# Fitting a minibinder to a phage tail fiber assembly protein

A tyrosine stands out on one helix of our target, a phage tail fiber assembly protein, offering a ring to lean against and a hydroxyl for hydrogen bonding. Our 91-residue minibinder starts with its fourth helix laid across this site.

Target: MSSKIFYSARNNTFFFESMKPDYEKSGAWPDDLVAVTNDMYEEFTGRPPEGKKRGRDESGFPTWIDVSEPTTEQLIALKEQKKKDLAEIANTEIAWRQDAVDAGMATEAEITVLAEWKKYRVLLMRIDTSTATDIEWPAVPDEQSGKESSAEDVKTTL

Starting binder: MSRREKRAALAEELRKLAAESSGDKRRAYELLAEAVERGGLSRYAYRIRRALRRMSPGEVEHLMIQVRHAMYKAGFSPADVNAVQKFLESQ

Computed backbone of the complex, before any changes:
Amino acid sequence: MSSKIFYSARNNTFFFESMKPDYEKSGAWPDDLVAVTNDMYEEFTGRPPEGKKRGRDESGFPTWIDVSEPTTEQLIALKEQKKKDLAEIANTEIAWRQDAVDAGMATEAEITVLAEWKKYRVLLMRIDTSTATDIEWPAVPDEQSGKESSAEDVKTTL
Amino acid sequence: MSRREKRAALAEELRKLAAESSGDKRRAYELLAEAVERGGLSRYAYRIRRALRRMSPGEVEHLMIQVRHAMYKAGFSPADVNAVQKFLESQ
């Protein structure tokens, strides 16, 4: 009776150890299982709190999330894609300006902006996108930087 | 196994689940077994919806887990299992 219970964040549902042989025949036994208690199984298979649905937390366990709110996995994927997209932009902006410097053709503005892009890329690469926490994205460089008010809260969200 | 043989095996598993259940849950398993044998879930959609709506959310979730297991035990593909799961979720 007391089979071990697992949760798969990828499938957003539960699996029992006693079922494993039948799933393995079809190659359907997940590789992302975390063990959960009976109490967790009963809670997260029961009636959701108002405005909530089952999702995953950062560690791959079940949790309640807002209806219409992305799952933790979806939030992480969005942040990873944003980091990748921004890195590609930075690489392009650095590459041609570095070529101009190497060829002895860079203007003073190009040198200044190149330094800002290099700083930007370093800050960008230090960002940890493996969690659902809010990220403070570095400001994108430009020659006409900064309409930022110094008095404003600098919170950013995805 | 032919698709007919898989459906017969699934219906048998659902009847075993029904025999282990009572009340609304038992009736839902019996209805699903009948639907599987007699032409598929689409023809029984209205009755399935009504049977599931009589059950608590927890009972429905447990039923969906057991149906998924019964389908794999009967040899259905992951694609077929997903289709049935989506059908039941839509009710």

Every structure and effect on binding here comes from computation, not experiment. Edits are always to the binder, each made on the best design so far, the working design.

## 1. Met55 to Leu

Met55 sits in a loop, with no steady target contact. Is predicted binding lost with leucine there?

Result: No, it's gained, and this becomes the working design. Leu55 has no steady contact either, but the binder shifts. Gly58 forms a backbone hydrogen bond with target Thr45, His62 meets target Phe16 and Ile65 meets target Met19, while Arg68 loses its bond to target Thr13. The benefit is probably indirect.

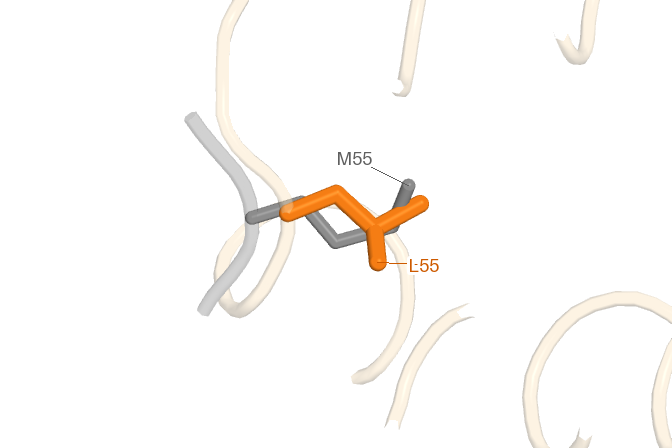
Met55 to Leu, old side chain gray and new orange; target residues, blue elsewhere, are too distant to draw. Only one of the repeated predictions is pictured each time, with dashes for its possible hydrogen bonds; the discussion ignores those that don't recur across predictions.

## 2. Arg68 to Leu

Arg68, on helix 4, lies against target Phe15 and Tyr23, hydrogen bonding to that tyrosine and the Phe14 backbone. Is the leucine variant expected to bind worse?

Result: No, about equally, and Arg68 stays. Leucine only grazes Tyr23; a new contact between binder Pro78 and target Ser26 may partly compensate.

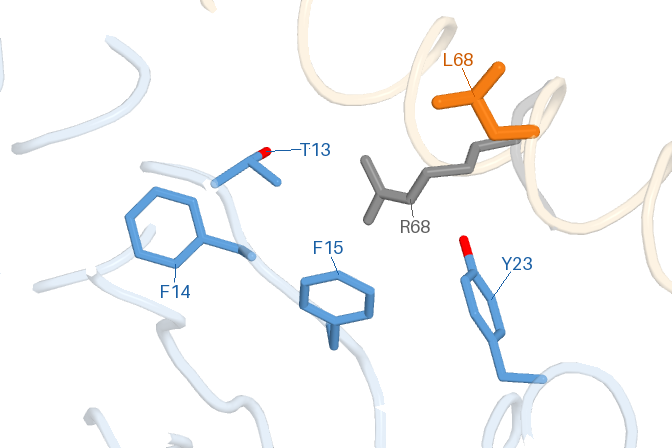
Arg68 to Leu, with target Thr13, Phe14, Phe15 and Tyr23.

## 3. Glu61 to Asp

Glu61, on helix 4, forms a salt bridge with the target's Arg54, hydrogen bonds to its Thr13 and touches its Thr45. Which is predicted to bind more tightly, the aspartate variant or the working design?

Result: The working design. Asp61 keeps only the salt bridge, and binder Pro57, Gly58 and His62 also lose contacts. Being one carbon shorter, aspartate probably pulls the helix out of place to reach Arg54.

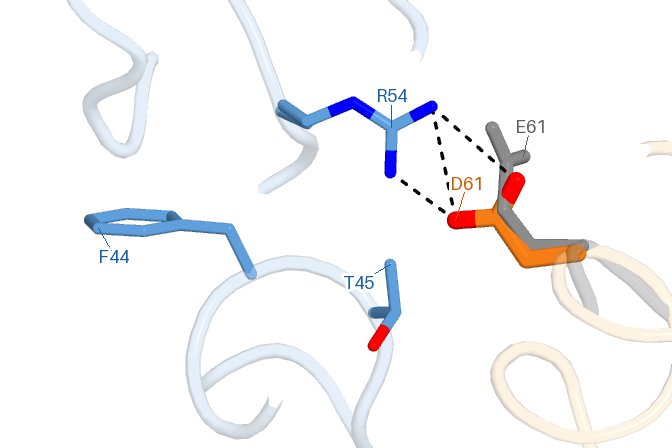
Glu61 to Asp, overlaid on the new pose, with target Phe44, Thr45 and Arg54.

## 4. Tyr72 to Ile

Tyr72, on helix 4, rests against target Tyr23, Ser26 and Ala28. Is isoleucine expected to increase affinity?

Result: Yes, an increase is expected, and Ile72 is carried forward. It touches only target Tyr23, against which binder Arg68 no longer rests. Fewer contacts don't explain a gain; perhaps the smaller side chain lets the helix settle better.

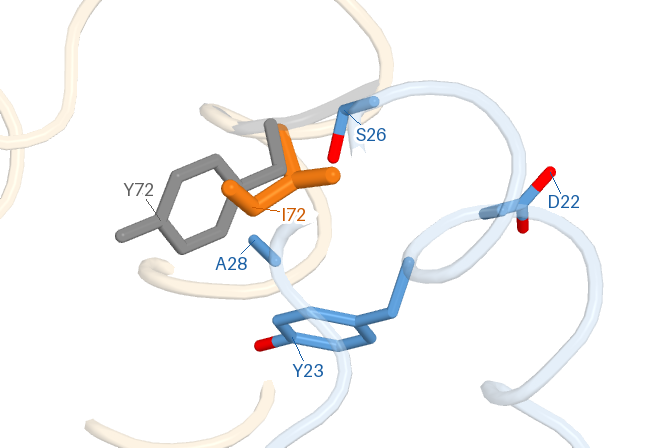
Tyr72 to Ile, overlaid on the new pose, with target Tyr23, Ser26 and Ala28.

## 5. Arg43 to Leu and Val84 to Phe

Neither Arg43, on helix 3, nor Val84, on helix 5, steadily touches the target. How's predicted binding affected by this pair of edits?

Result: It isn't, really, and neither is kept. The pose shifts, but neither new hydrophobic side chain finds a lasting partner on the target.

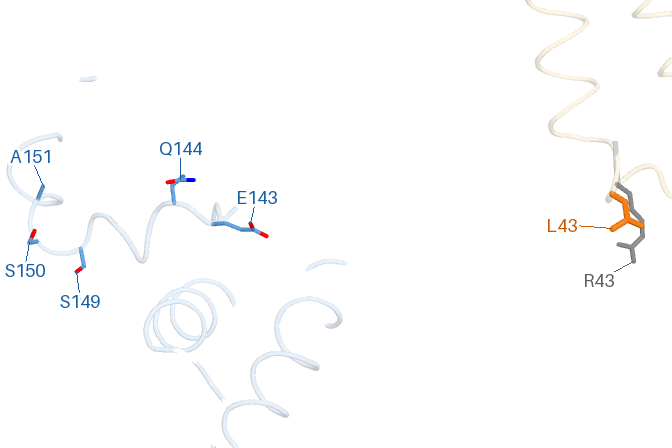
Arg43 to Leu, with target Glu143, Gln144 and Ser149.

## 6. Val36 to Asn and Met71 to Leu

Val36, on helix 2, and Met71, on helix 4, also lack steady target contacts. Is predicted binding lost with these edits?

Result: No, it's preserved, and the working design stands. Although the binder moves, both positions stay out of the interface, which likely explains the tolerance.

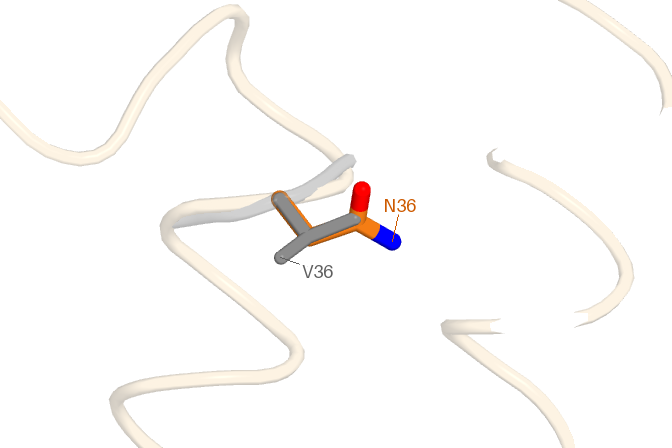
Val36 to Asn, overlaid on the new pose, with no target residue near enough to draw.

## 7. Arg43 to Ser

Back on helix 3, Arg43 has no regular target partner. Is the serine variant expected to bind worse?

Result: No, about equally, so Arg43 remains. Serine brushes target Asp153, apparently too lightly to matter.

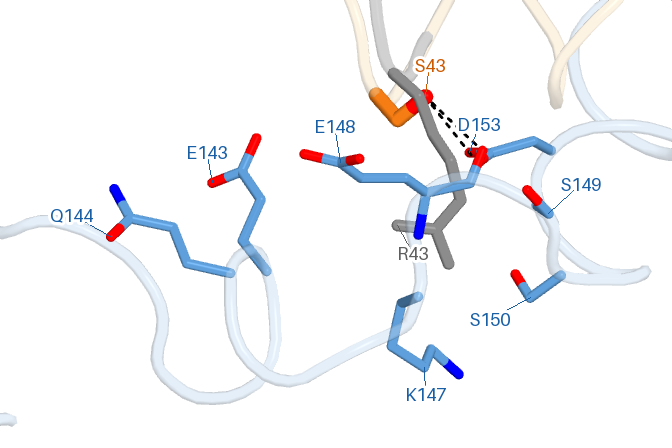
Arg43 to Ser, with target residues including Glu143, Glu148 and Asp153.

## 8. Pro57 to Arg and Gln85 to Met

Pro57, on helix 4, touches target Arg47; Gln85, on helix 5, has no steady target contact. Which is predicted to bind more tightly, this variant or the working design?

Result: The variant, and both edits are carried forward. Arg57 lies along target Gly46 and Arg47, while Met85 stays outside the interface. Binder Arg68 leans on target Tyr23 again but loses its hydrogen bonds. Arg57's longer reach may help, though neither edit can take the credit alone.

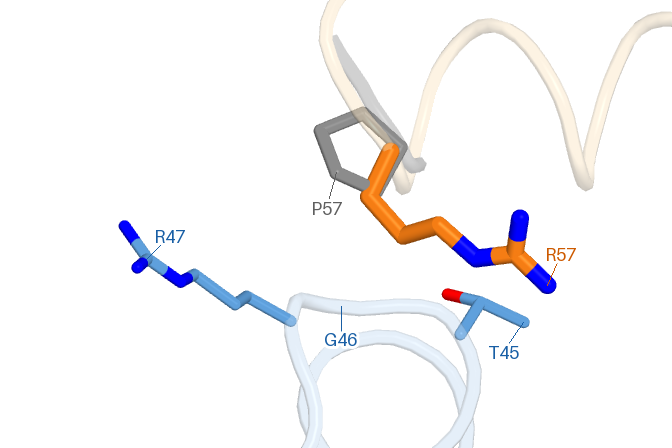
Pro57 to Arg, with target Thr45, Gly46 and Arg47.

## 9. Glu61 to Asp and Ile65 to Met

Glu61 touches target Thr45 and pairs with target Arg54. One helical turn along, Ile65 nestles among target Phe14, Phe16, Met19 and Tyr41. Are these edits expected to increase affinity?

Result: No; a large decrease is expected. Asp61 retains just the salt bridge, Met65 reaches only Tyr41, and binder His62 leaves Phe16. Poorer filling of the hydrophobic patch may add to the cost of the shorter acid.

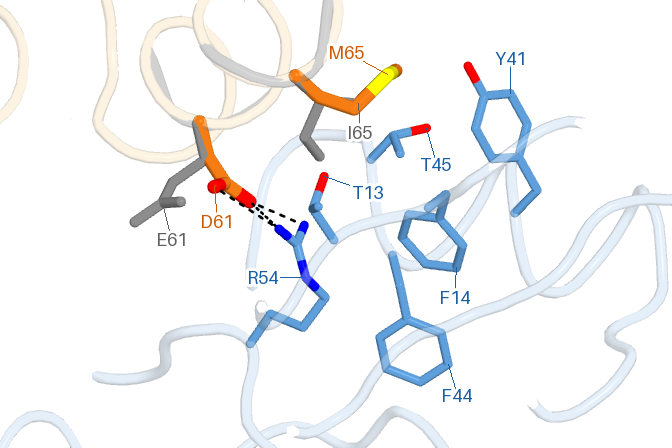
Glu61 to Asp and Ile65 to Met, overlaid on the new pose, with target Phe14, Tyr41 and Arg54.

## 10. Arg68 to Trp

Arg68 now lies against the rings of target Phe15 and Tyr23. How's predicted binding affected by tryptophan?

Result: Negatively, by a wide margin. No reliable bound arrangement emerges, so we can only suspect that the rigid double ring fits poorly where arginine can bend.

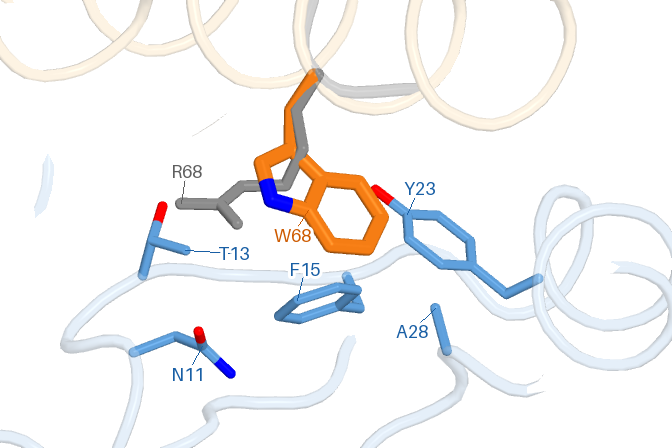
Arg68 to Trp, overlaid on the earlier pose, with target Phe15 and Tyr23.

## 11. Glu61 to Lys and Ile65 to Lys

Glu61 pairs with target Arg54, and Ile65 occupies the hydrophobic patch. Is predicted binding lost with lysine at both?

Result: Yes, it declines steeply, and the binder cannot be placed with confidence. Repulsion from Arg54 and burial of a charge are both plausible causes, which this variant cannot separate.

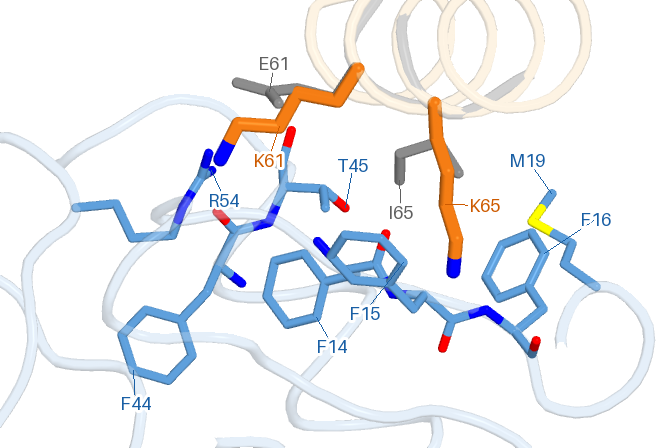
Glu61 to Lys and Ile65 to Lys, overlaid on the earlier pose, with target Phe14, Phe16, Met19 and Arg54.

## 12. Glu61 to Asp

Glu61 still meets target Thr45 and Arg54. On the current working design, is the variant with aspartate alone expected to bind worse?

Result: Yes, worse. Asp61 keeps both contacts, but binder Arg57 comes away from target Gly46 and Arg47. Again, the shorter acid seems to hold its salt bridge at a neighbour's expense.

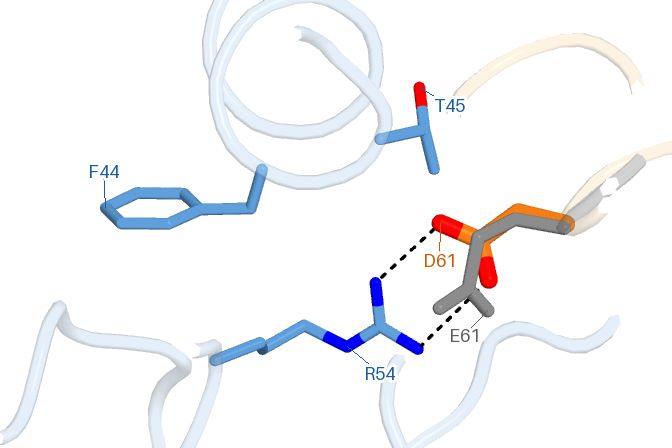
Glu61 to Asp, overlaid on the new pose, with target Phe44, Thr45 and Arg54.

## 13. Arg68 to Pro

Arg68 reaches target Phe15 and Tyr23 from within helix 4. Which is predicted to bind more tightly, the proline variant or the working design?

Result: The working design, by far. Pro68 hardly reaches Tyr23, and binder His62 loses target Phe16, though Ile72 gains target Asp22. Proline is short and lacks a backbone NH, so it may also distort the helix.

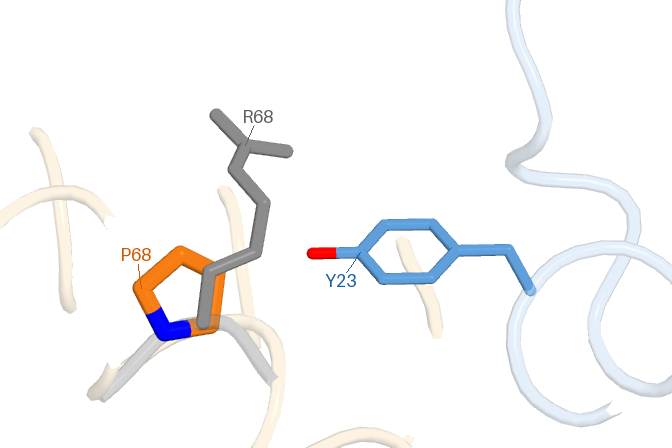
Arg68 to Pro, overlaid on the new pose, with target Tyr23.

## 14. His69 to Asp

His69, on helix 4, sits against target Met19, Asp22 and Tyr23, hydrogen bonding to Asp22. Is aspartate expected to increase affinity?

Result: No; a large decrease is expected. The binder's placement becomes uncertain, plausibly because the new acid repels target Asp22.

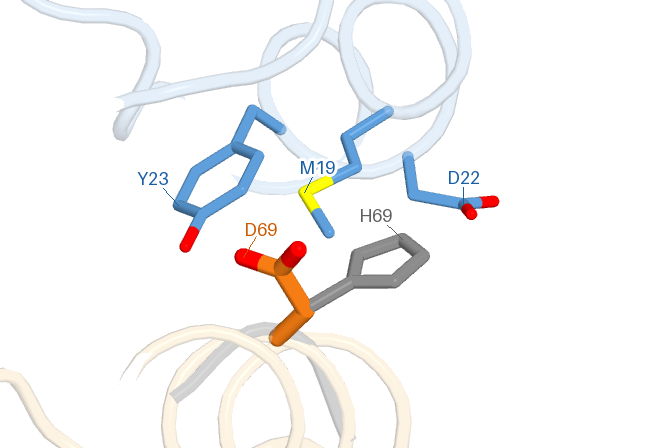
His69 to Asp, overlaid on the earlier pose, with target Met19, Asp22 and Tyr23.

## 15. Arg57 to Gln

Arg57 runs along target Gly46 and Arg47. How's predicted binding affected by glutamine?

Result: It isn't, really, and Arg57 stays. Glutamine keeps both contacts despite a shifted pose, suggesting that positive charge is unnecessary here.

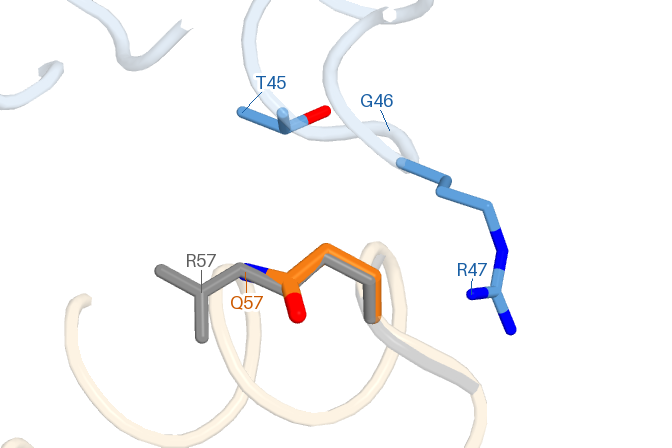
Arg57 to Gln, overlaid on the new pose, with target Thr45, Gly46 and Arg47.

## 16. Arg68 to Leu

Arg68 still touches target Phe15 and Tyr23. Is predicted binding lost with leucine this time?

Result: Yes, it declines sharply, leaving no trustworthy pose. Since variant 2 tolerated this edit, binder positions 57, 72 and 85 have changed. Perhaps without the broad ring of Tyr72, this end of the helix depends more on Arg68.

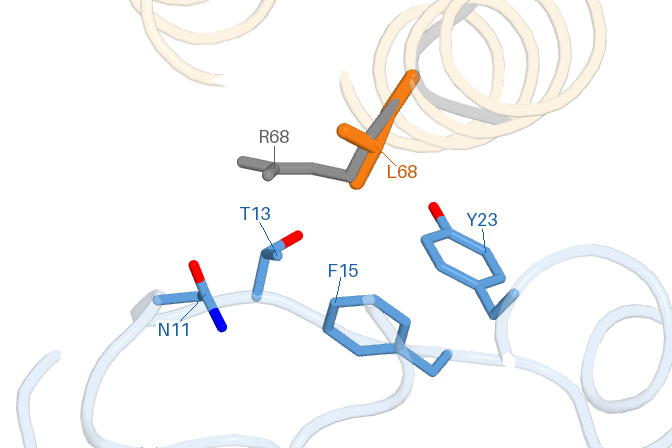
Arg68 to Leu, overlaid on the earlier pose, with target Phe15 and Tyr23.

## 17. His69 to Met

His69 touches target Met19 and Tyr23 while bonding to target Asp22. Is the methionine variant expected to bind worse?

Result: Yes, far worse. Met69 meets target Phe16, Met19 and Tyr23, and binder Ile72 and Lys73 gain contacts, but the hydrogen bond disappears and binder Arg57 and His62 lose their partners. That bond may keep the helix aligned.

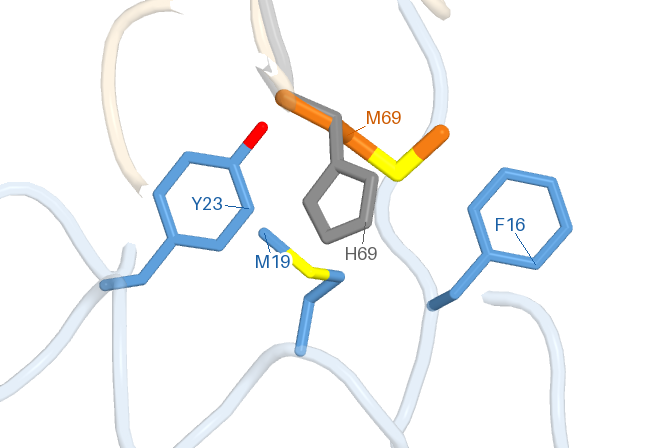
His69 to Met, overlaid on the new pose, with target Phe16, Met19 and Tyr23.

## 18. Arg68 to Thr

Arg68 spans target Phe15 and Tyr23. Which is predicted to bind more tightly, the threonine variant or the working design?

Result: The working design, by a long way. The binder shifts and Thr68 finds no lasting contact, probably because it is too short to reach the rings.

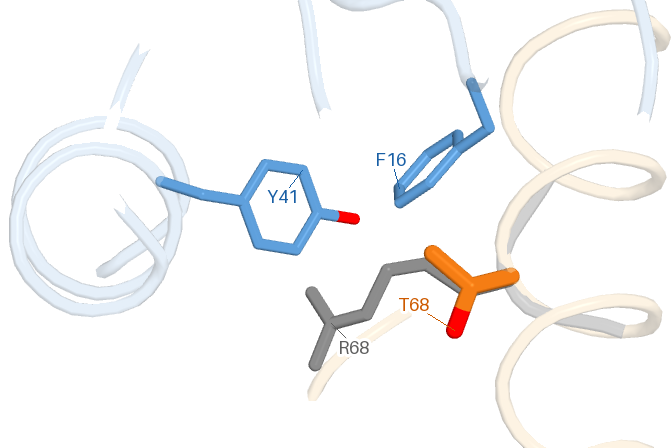
Arg68 to Thr, overlaid on the new pose, with target Phe16 and Tyr41.

## What does this target want?

The best design is variant 8, carrying Met55 to Leu, Pro57 to Arg, Tyr72 to Ile and Gln85 to Met. It is predicted to bind far better than the start, with a confidently modelled interface.

Final binder: MSRREKRAALAEELRKLAAESSGDKRRAYELLAEAVERGGLSRYAYRIRRALRRLSRGEVEHLMIQVRHAMIKAGFSPADVNAVMKFLESQ

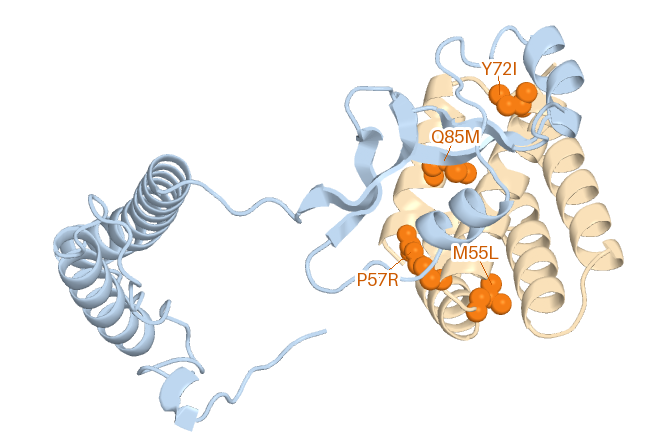
The final complex, target pale blue and binder pale orange, with side chains changed from the start as orange spheres.

The predictions favor an interface carried by binder helix 4, with a hydrophobic centre between polar anchors. Ile65 fills the patch of target Phe14, Phe16, Met19 and Tyr41, with His62 alongside, although Ile65 is never edited alone and His62 not at all. On one side, glutamate at 61 has the length and charge for target Arg54. On the other, histidine at 69 bonds to target Asp22, and a long, flexible arginine at 68 lies against target Phe15 and Tyr23.

Toward the edges, the predictions favor isoleucine over tyrosine at 72 and leucine in the loop at 55, and accept arginine or glutamine at 57. They disfavor a shorter acid at 61, paired lysines at 61 and 65, and aspartate or methionine at 69. In the final design they also reject tryptophan, proline, threonine and leucine at 68, so an edit tolerated early needs checking again once its neighbours change.